# Tuning an antibody Fv against a polymerase beta nucleotidyltransferase domain

The binder covers a patch of helices, strands and loops on a polymerase beta nucleotidyltransferase domain-containing protein from Methanomicrobia. Hydrophobic side chains and a tyrosine lie there among charges of both signs. None of these antibodies has been made or assayed, so every structure and binding effect is a prediction.

Target: MINIEEKTDLEKIVNAALKEISSVESIYLFGSIAKGEENKKSDYDIAVIVREYPEKDLDKIARIRYSLLRKIKRPLEVLLIGMDDLEYSSPFLYEIYHASRLLYGTDILIRCKNIVENIRPIIAEGNKVGYHV

Starting design: VH: QVQLQQSGPELVKPGASVKISCKASGYTFTVSTMSWVKQRPGEGPEWIGRIFPHDGKISSTGKFKDKATLTADKSSNTAYIHLSSLTSEDSAVYFCAREILVDGGDYWGQGTTLTVSS VL: DIQMTQSPASLSASVGEAVTITCRLSENIDSYVAWYQQKQGKSPQLLVYRNSNLAEGVPSRFSGSGSGTQFSLKINSLQPEDFGTYYCQHEDYDTDTFGGGTKLEIK

The two are predicted to dock like this:
Amino acid sequence: MINIEEKTDLEKIVNAALKEISSVESIYLFGSIAKGEENKKSDYDIAVIVREYPEKDLDKIARIRYSLLRKIKRPLEVLLIGMDDLEYSSPFLYEIYHASRLLYGTDILIRCKNIVENIRPIIAEGNKVGYHV
Amino acid sequence: QVQLQQSGPELVKPGASVKISCKASGYTFTVSTMSWVKQRPGEGPEWIGRIFPHDGKISSTGKFKDKATLTADKSSNTAYIHLSSLTSEDSAVYFCAREILVDGGDYWGQGTTLTVSS
Amino acid sequence: DIQMTQSPASLSASVGEAVTITCRLSENIDSYVAWYQQKQGKSPQLLVYRNSNLAEGVPSRFSGSGSGTQFSLKINSLQPEDFGTYYCQHEDYDTDTFGGGTKLEIK
């Protein structure tokens, strides 16, 4: 369960992302916090789904991270994903489809059900070692 | 405290247009999408559409694409629905609602009654 | 397009009883379902979001469950304030859809 301090941080992150990037469809939290597996060192792992990639996207990501320096309690990782990229199967798509929380916008990942159903984890000796994509 | 305050009731003639407002306070207006819902007397709610106040993008059902226009004014923290070519079928209560992410909060406007009468 | 069938359309029950309301989607899209209560003359009020999470301030006698195409709202030990109309809603990427409603009346 995301606590109140984390909810406040997540709102700051959403606001910072929307100030830098205009064509945002959705923003998701993923990774350990979304899974409920976080520890004190866990990052905020944020996926920003864009309708079209912005110019100078790496600079914009850097400005988002810099604007929040010392203003949030955990390190911030930001990933930009184009809506067109959601049409392709990948291990990353499998992970965020199954373990993410919507922070802003529409739940665009619902559209990925058929693609993700064709991705299978590779299990060896009880452990995941890869994916059949 | 999150609050959505809608404009007052409207009585209009068929063929006219109306603009209903929804003023948001208690949160950063642009960090949530806003939806609009129509409810005729004795019927269930009907989702009209959603606006992204950040960039003005809208999504709406096909039924409402030519009937309703959604806008947002970031400087006044206000969302609007503009209804055109009104008929008696448009008589309803119209609600705005903040679409909620992780905190489980429930934030609706008080509703705006629109009466279209000849 | 996703059809939502909510049942029963109406239900009579006494204070203290338990009731269950169901909502069926026409196809499994792994969507979330929300549940709302509406009193006459008021806006809908969120009870449950994302299938099973209670909204802030909602009593624990309410519970949501379900997955795939079948979703339920259960109310244990009905209270006088629980009478009204209940709606399910599924959240899709582009559009959201409400069910037809269940009117819960005092017996």

H: and L: mark the binder's heavy and light chains, and target residues have no prefix. Numbering is sequential along each chain.

At the start, CDR-H1 rests on the helix bearing E11, V14 and N15. CDR-H2 reaches L18, E25, R51, Y104 and T106, CDR-H3 lies along L102 to Y104, and the light chain meets I108, R111 and K113.

## Round 1: H:R50→G + L:S31→P

This pair scores far below the starting design, with no reliable bound structure. H:R50 in CDR-H2 had rested against T106, while L:S31 in CDR-L1 only grazed I110. Glycine removes a long side chain and proline restricts the backbone, and either could be responsible.

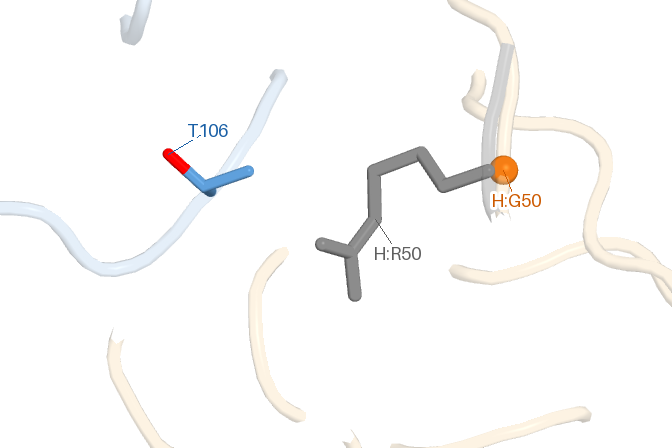
H:R50→G near T106, laid onto the earlier pose, with the old side chain gray, the new one orange and target residues blue. These views use one predicted model apiece and draw its polar contacts as dashes; only those that persist from model to model count as bonds in the text.

## Round 2: H:K57→R

The predicted effect is neutral, and the starting design stays. Like lysine, arginine at this CDR-H2 position forms a salt bridge with E25 while lying against the positive R51. H:D103 gains a salt bridge with K7 and some nearby packing shifts, to no net benefit.

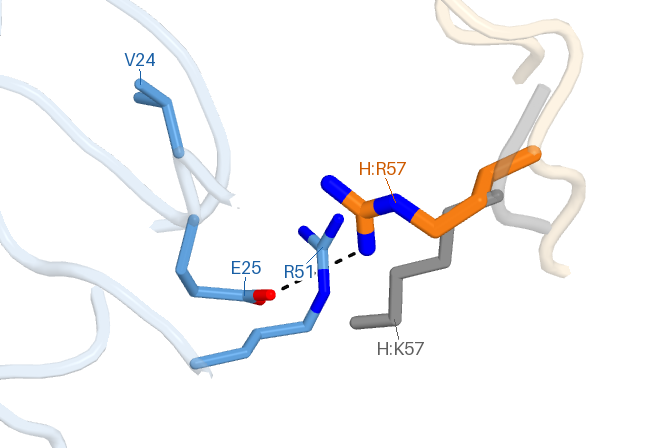
H:K57→R with V24, E25 and R51.

## Round 3: H:F52→I + L:N28→D

Computed binding goes down sharply, and the complex cannot be modelled with confidence. H:F52 in CDR-H2 had lain against E25, Y104 and T106, whereas L:N28 in CDR-L1 had no consistent contact. The shorter, branched isoleucine may fit poorly, but the new aspartate cannot be ruled out.

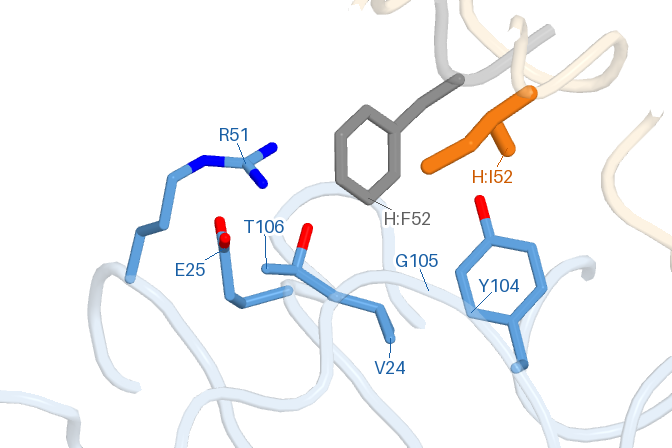
H:F52→I with E25, Y104 and T106.

## Round 4: H:K57→R + L:D30→G

These changes are predicted to stabilize the complex, giving the best design so far. H:R57 keeps the E25 salt bridge. In CDR-L1, L:D30 had packed against K113, and glycine only brushes it and I110. Since the arginine alone was neutral, the glycine probably matters, alone or in combination. Its contacts do not explain the gain, though it may let the loop relax.

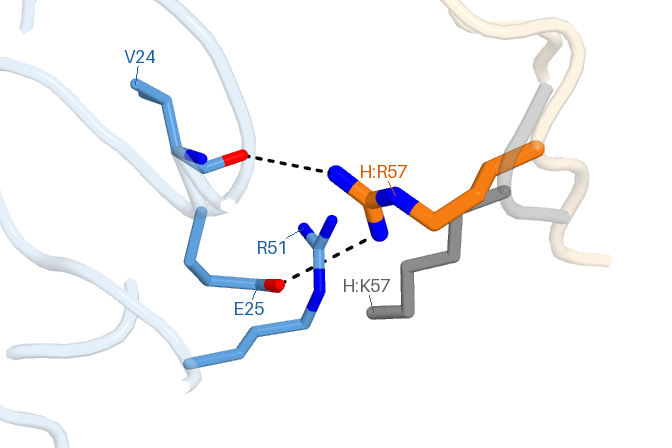
H:K57→R with V24, E25 and R51.

## Round 5: H:S32→E

The change is predicted to be strongly deleterious, leaving no dependable binding mode. H:S32 in CDR-H1 made only glancing contact with Y104. Glutamate probably forces too much bulk and charge into a spot beside the target's hydrophobic strand.

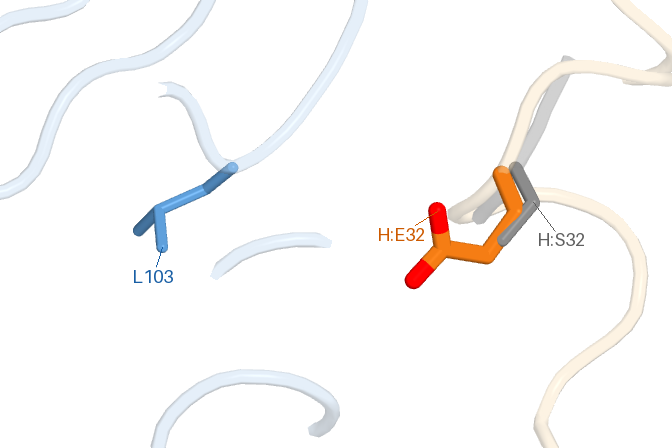
H:S32→E with L103.

## Round 6: H:V102→G

Computed binding goes up, and this becomes the best design so far. The CDR-H3 valine had packed on L103, whereas glycine makes a backbone-to-backbone hydrogen bond with L102. Losing the side chain plausibly lets the loop settle against the strand.

H:I100 now packs on E11, H:L101 reaches K7, and H:R57 hydrogen-bonds to the E25 backbone. In exchange, the H:R98 salt bridge with E11 disappears, as does the packing of H:D103 on K7 and of H:R57 on R51.

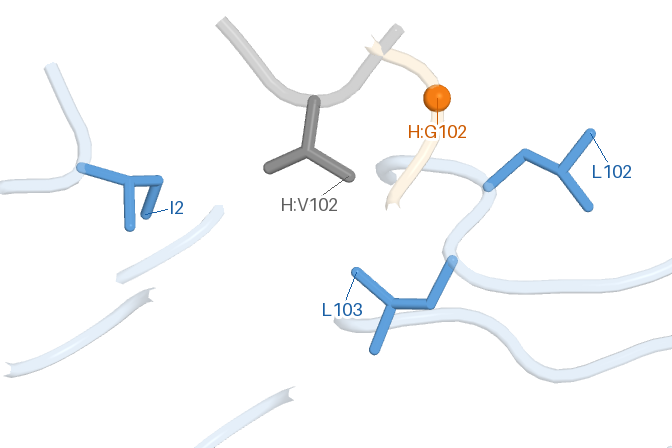
H:V102→G with L102 and L103.

## Round 7: H:T28→I + H:I58→T

The pair scores level with the best design so far and is not kept. In CDR-H1, H:T28 skimmed E11 and N15, and isoleucine packs against N15. Position H:58 in CDR-H2 has no lasting target contact with either side chain.

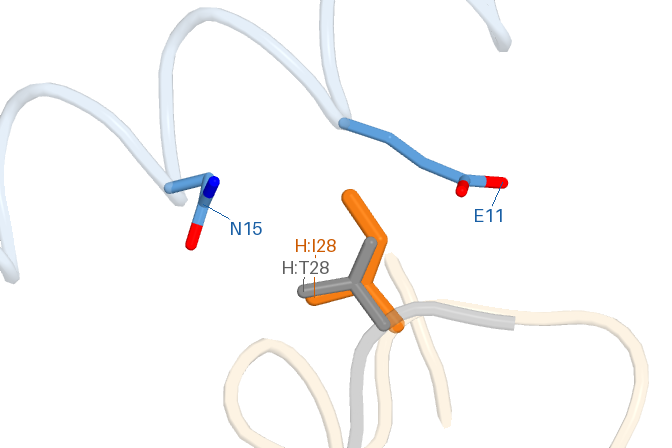
H:T28→I with E11 and N15.

## Round 8: H:T28→I

Alone, this change is also predicted to be neutral, and it is left behind. Isoleucine now packs on both E11 and N15, and H:V31 also meets E11. A hydrophobic side chain probably earns little by leaning on these polar residues.

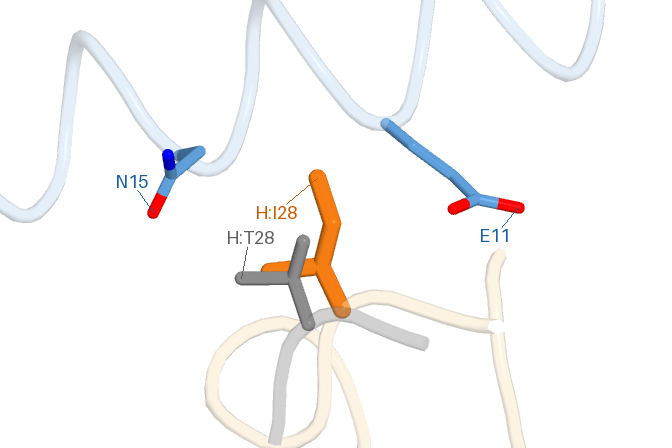
H:T28→I with E11 and N15.

## Round 9: L:R50→E + L:Y93→I

The predicted effect is strongly negative, and no convincing complex emerges. L:R50 in CDR-L2 lightly touched R101, and L:Y93 in CDR-L3 packed on R111. Glutamate might seem a good partner for R101, but the target also presents the acidic D107. Either the charge reversal or the loss of the aromatic ring could explain the drop.

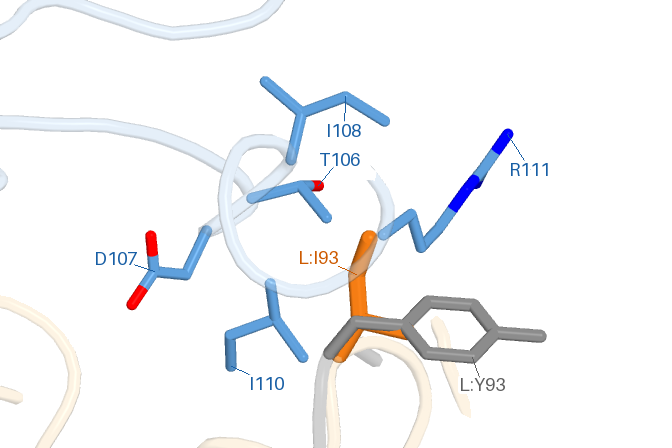
L:Y93→I, laid onto the earlier pose, with D107, I110 and R111.

## Round 10: H:V31→I + H:R57→V

Together these are predicted to destabilize the complex severely, and its geometry becomes uncertain. H:V31 in CDR-H1 had sat against V14 and N15. H:R57 had supplied the E25 salt bridge and hydrogen bonds to the V24 and E25 backbone. Valine can make none of those side-chain bonds, making it the likelier cause, although isoleucine might also crowd the helix.

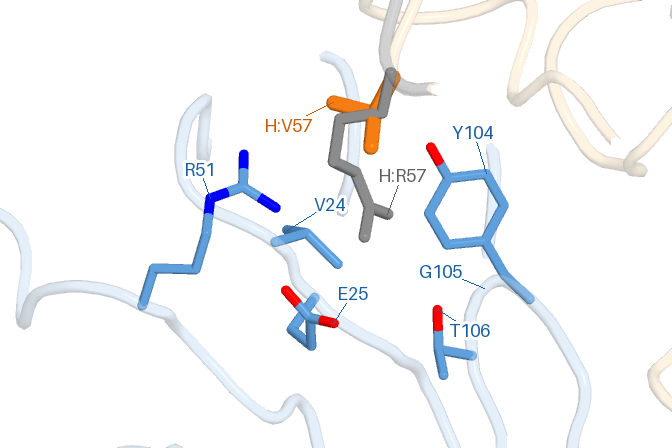
H:R57→V with V24, E25 and R51.

## Round 11: H:V31→W + H:F52→W

This variant scores far below the best design so far and has no trustworthy placement on the target. H:V31 had fitted against V14 and N15, and H:F52 against Y104 and G105. Tryptophan could overfill either site, especially the one that held a small valine.

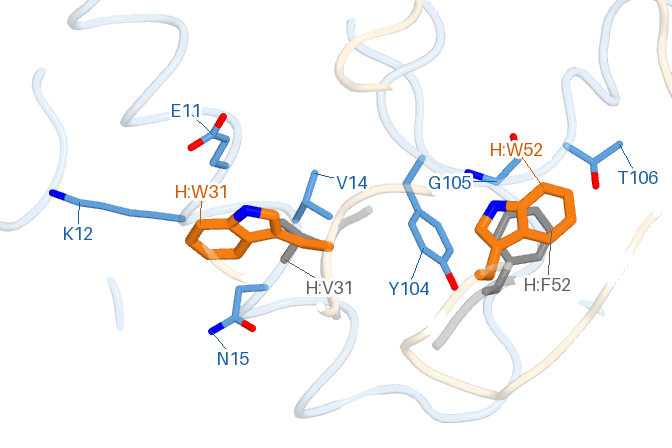
H:V31→W + H:F52→W with V14, N15, Y104 and G105.

## Round 12: H:F52→R

Computed binding is essentially unchanged, so phenylalanine stays. Arginine preserves the packing on Y104 and adds hydrogen bonds to that residue and to the V24 and E25 backbone. However, it sits near the positive R51, and H:R57 loses its own bond to the E25 backbone. These effects may cancel. An aromatic ring is evidently not required here.

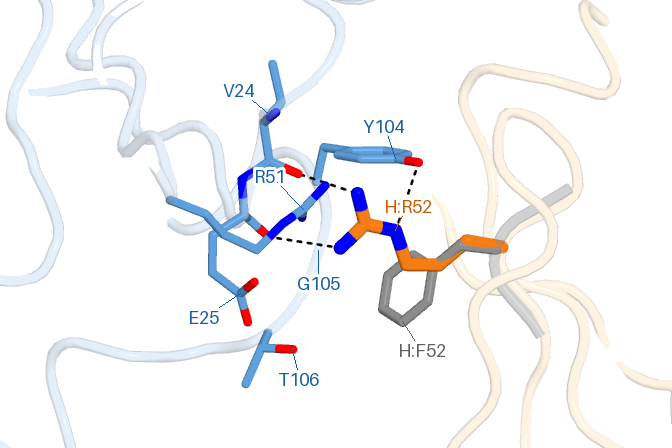
H:F52→R with V24, E25, R51 and Y104.

## Round 13: H:H54→N + L:I29→T

The pair is predicted to be neutral and is not carried forward. In CDR-H2, asparagine keeps the histidine's packing on L18 but loses its hydrogen bond to that residue's backbone, suggesting the bond is dispensable. In CDR-L1, threonine just grazes I110, as isoleucine did.

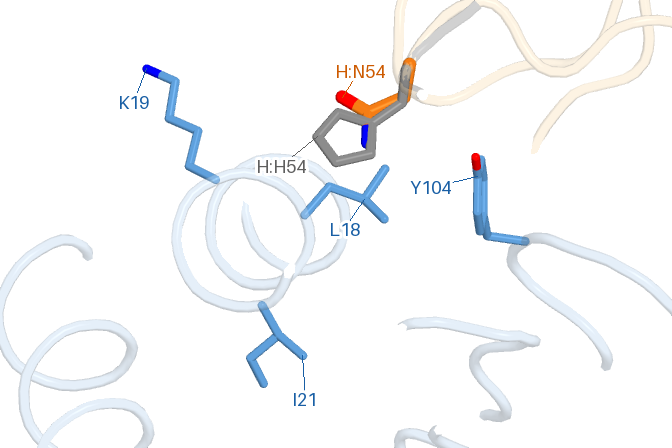
H:H54→N with L18 and I21.

## Round 14: L:I29→T + L:S31→G

The predicted effect is positive, and both changes are kept. Each CDR-L1 position still touches I110 only lightly, and L:T29 also brushes K113. The clearer difference is in CDR-L3, where L:Y93 gains a backbone-to-backbone hydrogen bond with D107. A slimmer, more flexible CDR-L1 may help its neighbor settle, but neither change is tested alone, so the credit stays with the pair.

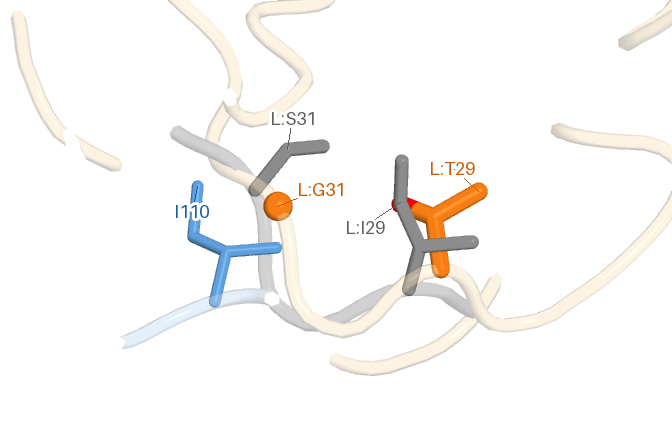
L:I29→T + L:S31→G with I110.

## The final design

The best design overall carries H:K57→R + H:V102→G + L:I29→T + L:D30→G + L:S31→G. It scores far above the start, and its interface is modelled with confidence.

Final design: VH: QVQLQQSGPELVKPGASVKISCKASGYTFTVSTMSWVKQRPGEGPEWIGRIFPHDGRISSTGKFKDKATLTADKSSNTAYIHLSSLTSEDSAVYFCAREILGDGGDYWGQGTTLTVSS VL: DIQMTQSPASLSASVGEAVTITCRLSENTGGYVAWYQQKQGKSPQLLVYRNSNLAEGVPSRFSGSGSGTQFSLKINSLQPEDFGTYYCQHEDYDTDTFGGGTKLEIK

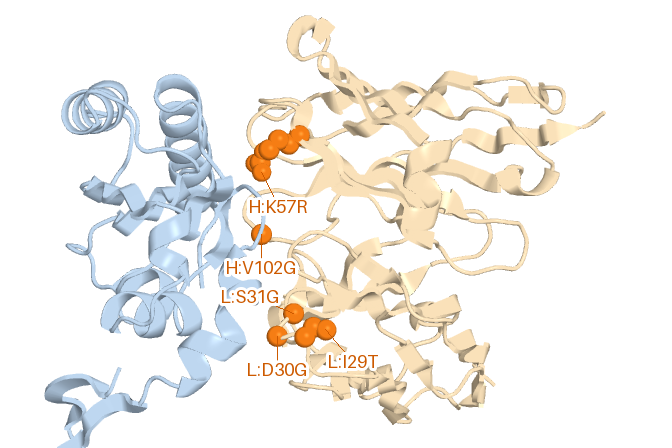
The whole final complex, with the target pale blue, the binder pale orange and side chains that differ from the start as orange spheres.

## What this target wants

The predictions favor close backbone pairing with the target's strand. Glycine at H:102 bonds to L102, while the hydrophobic H:L101 bonds to the R101 and L103 backbone and packs on K7, L10, E11 and L103. Around this center, H:D103 pairs with K7 and R101, and a long positive side chain at H:57 pairs with E25.

A compact valine at H:31 suits V14 and N15. Position H:52 covers Y104 with either phenylalanine or arginine, and H:54 rests on L18 with either histidine or asparagine.

In the light chain, the models favor small residues from L:29 to L:31, with L:N28 on K113 and L:Y32 on I110. The positive L:R50 pairs with D107, and the aromatic L:Y93 lies across T106, I110 and R111.

The clearest thing to avoid is glutamate at H:32. Enlarging H:31, shortening H:50, H:52 or H:57, and replacing L:R50 or L:Y93 also look risky, though that evidence comes only from paired changes. Extra hydrophobic contact at H:28 brings no predicted gain.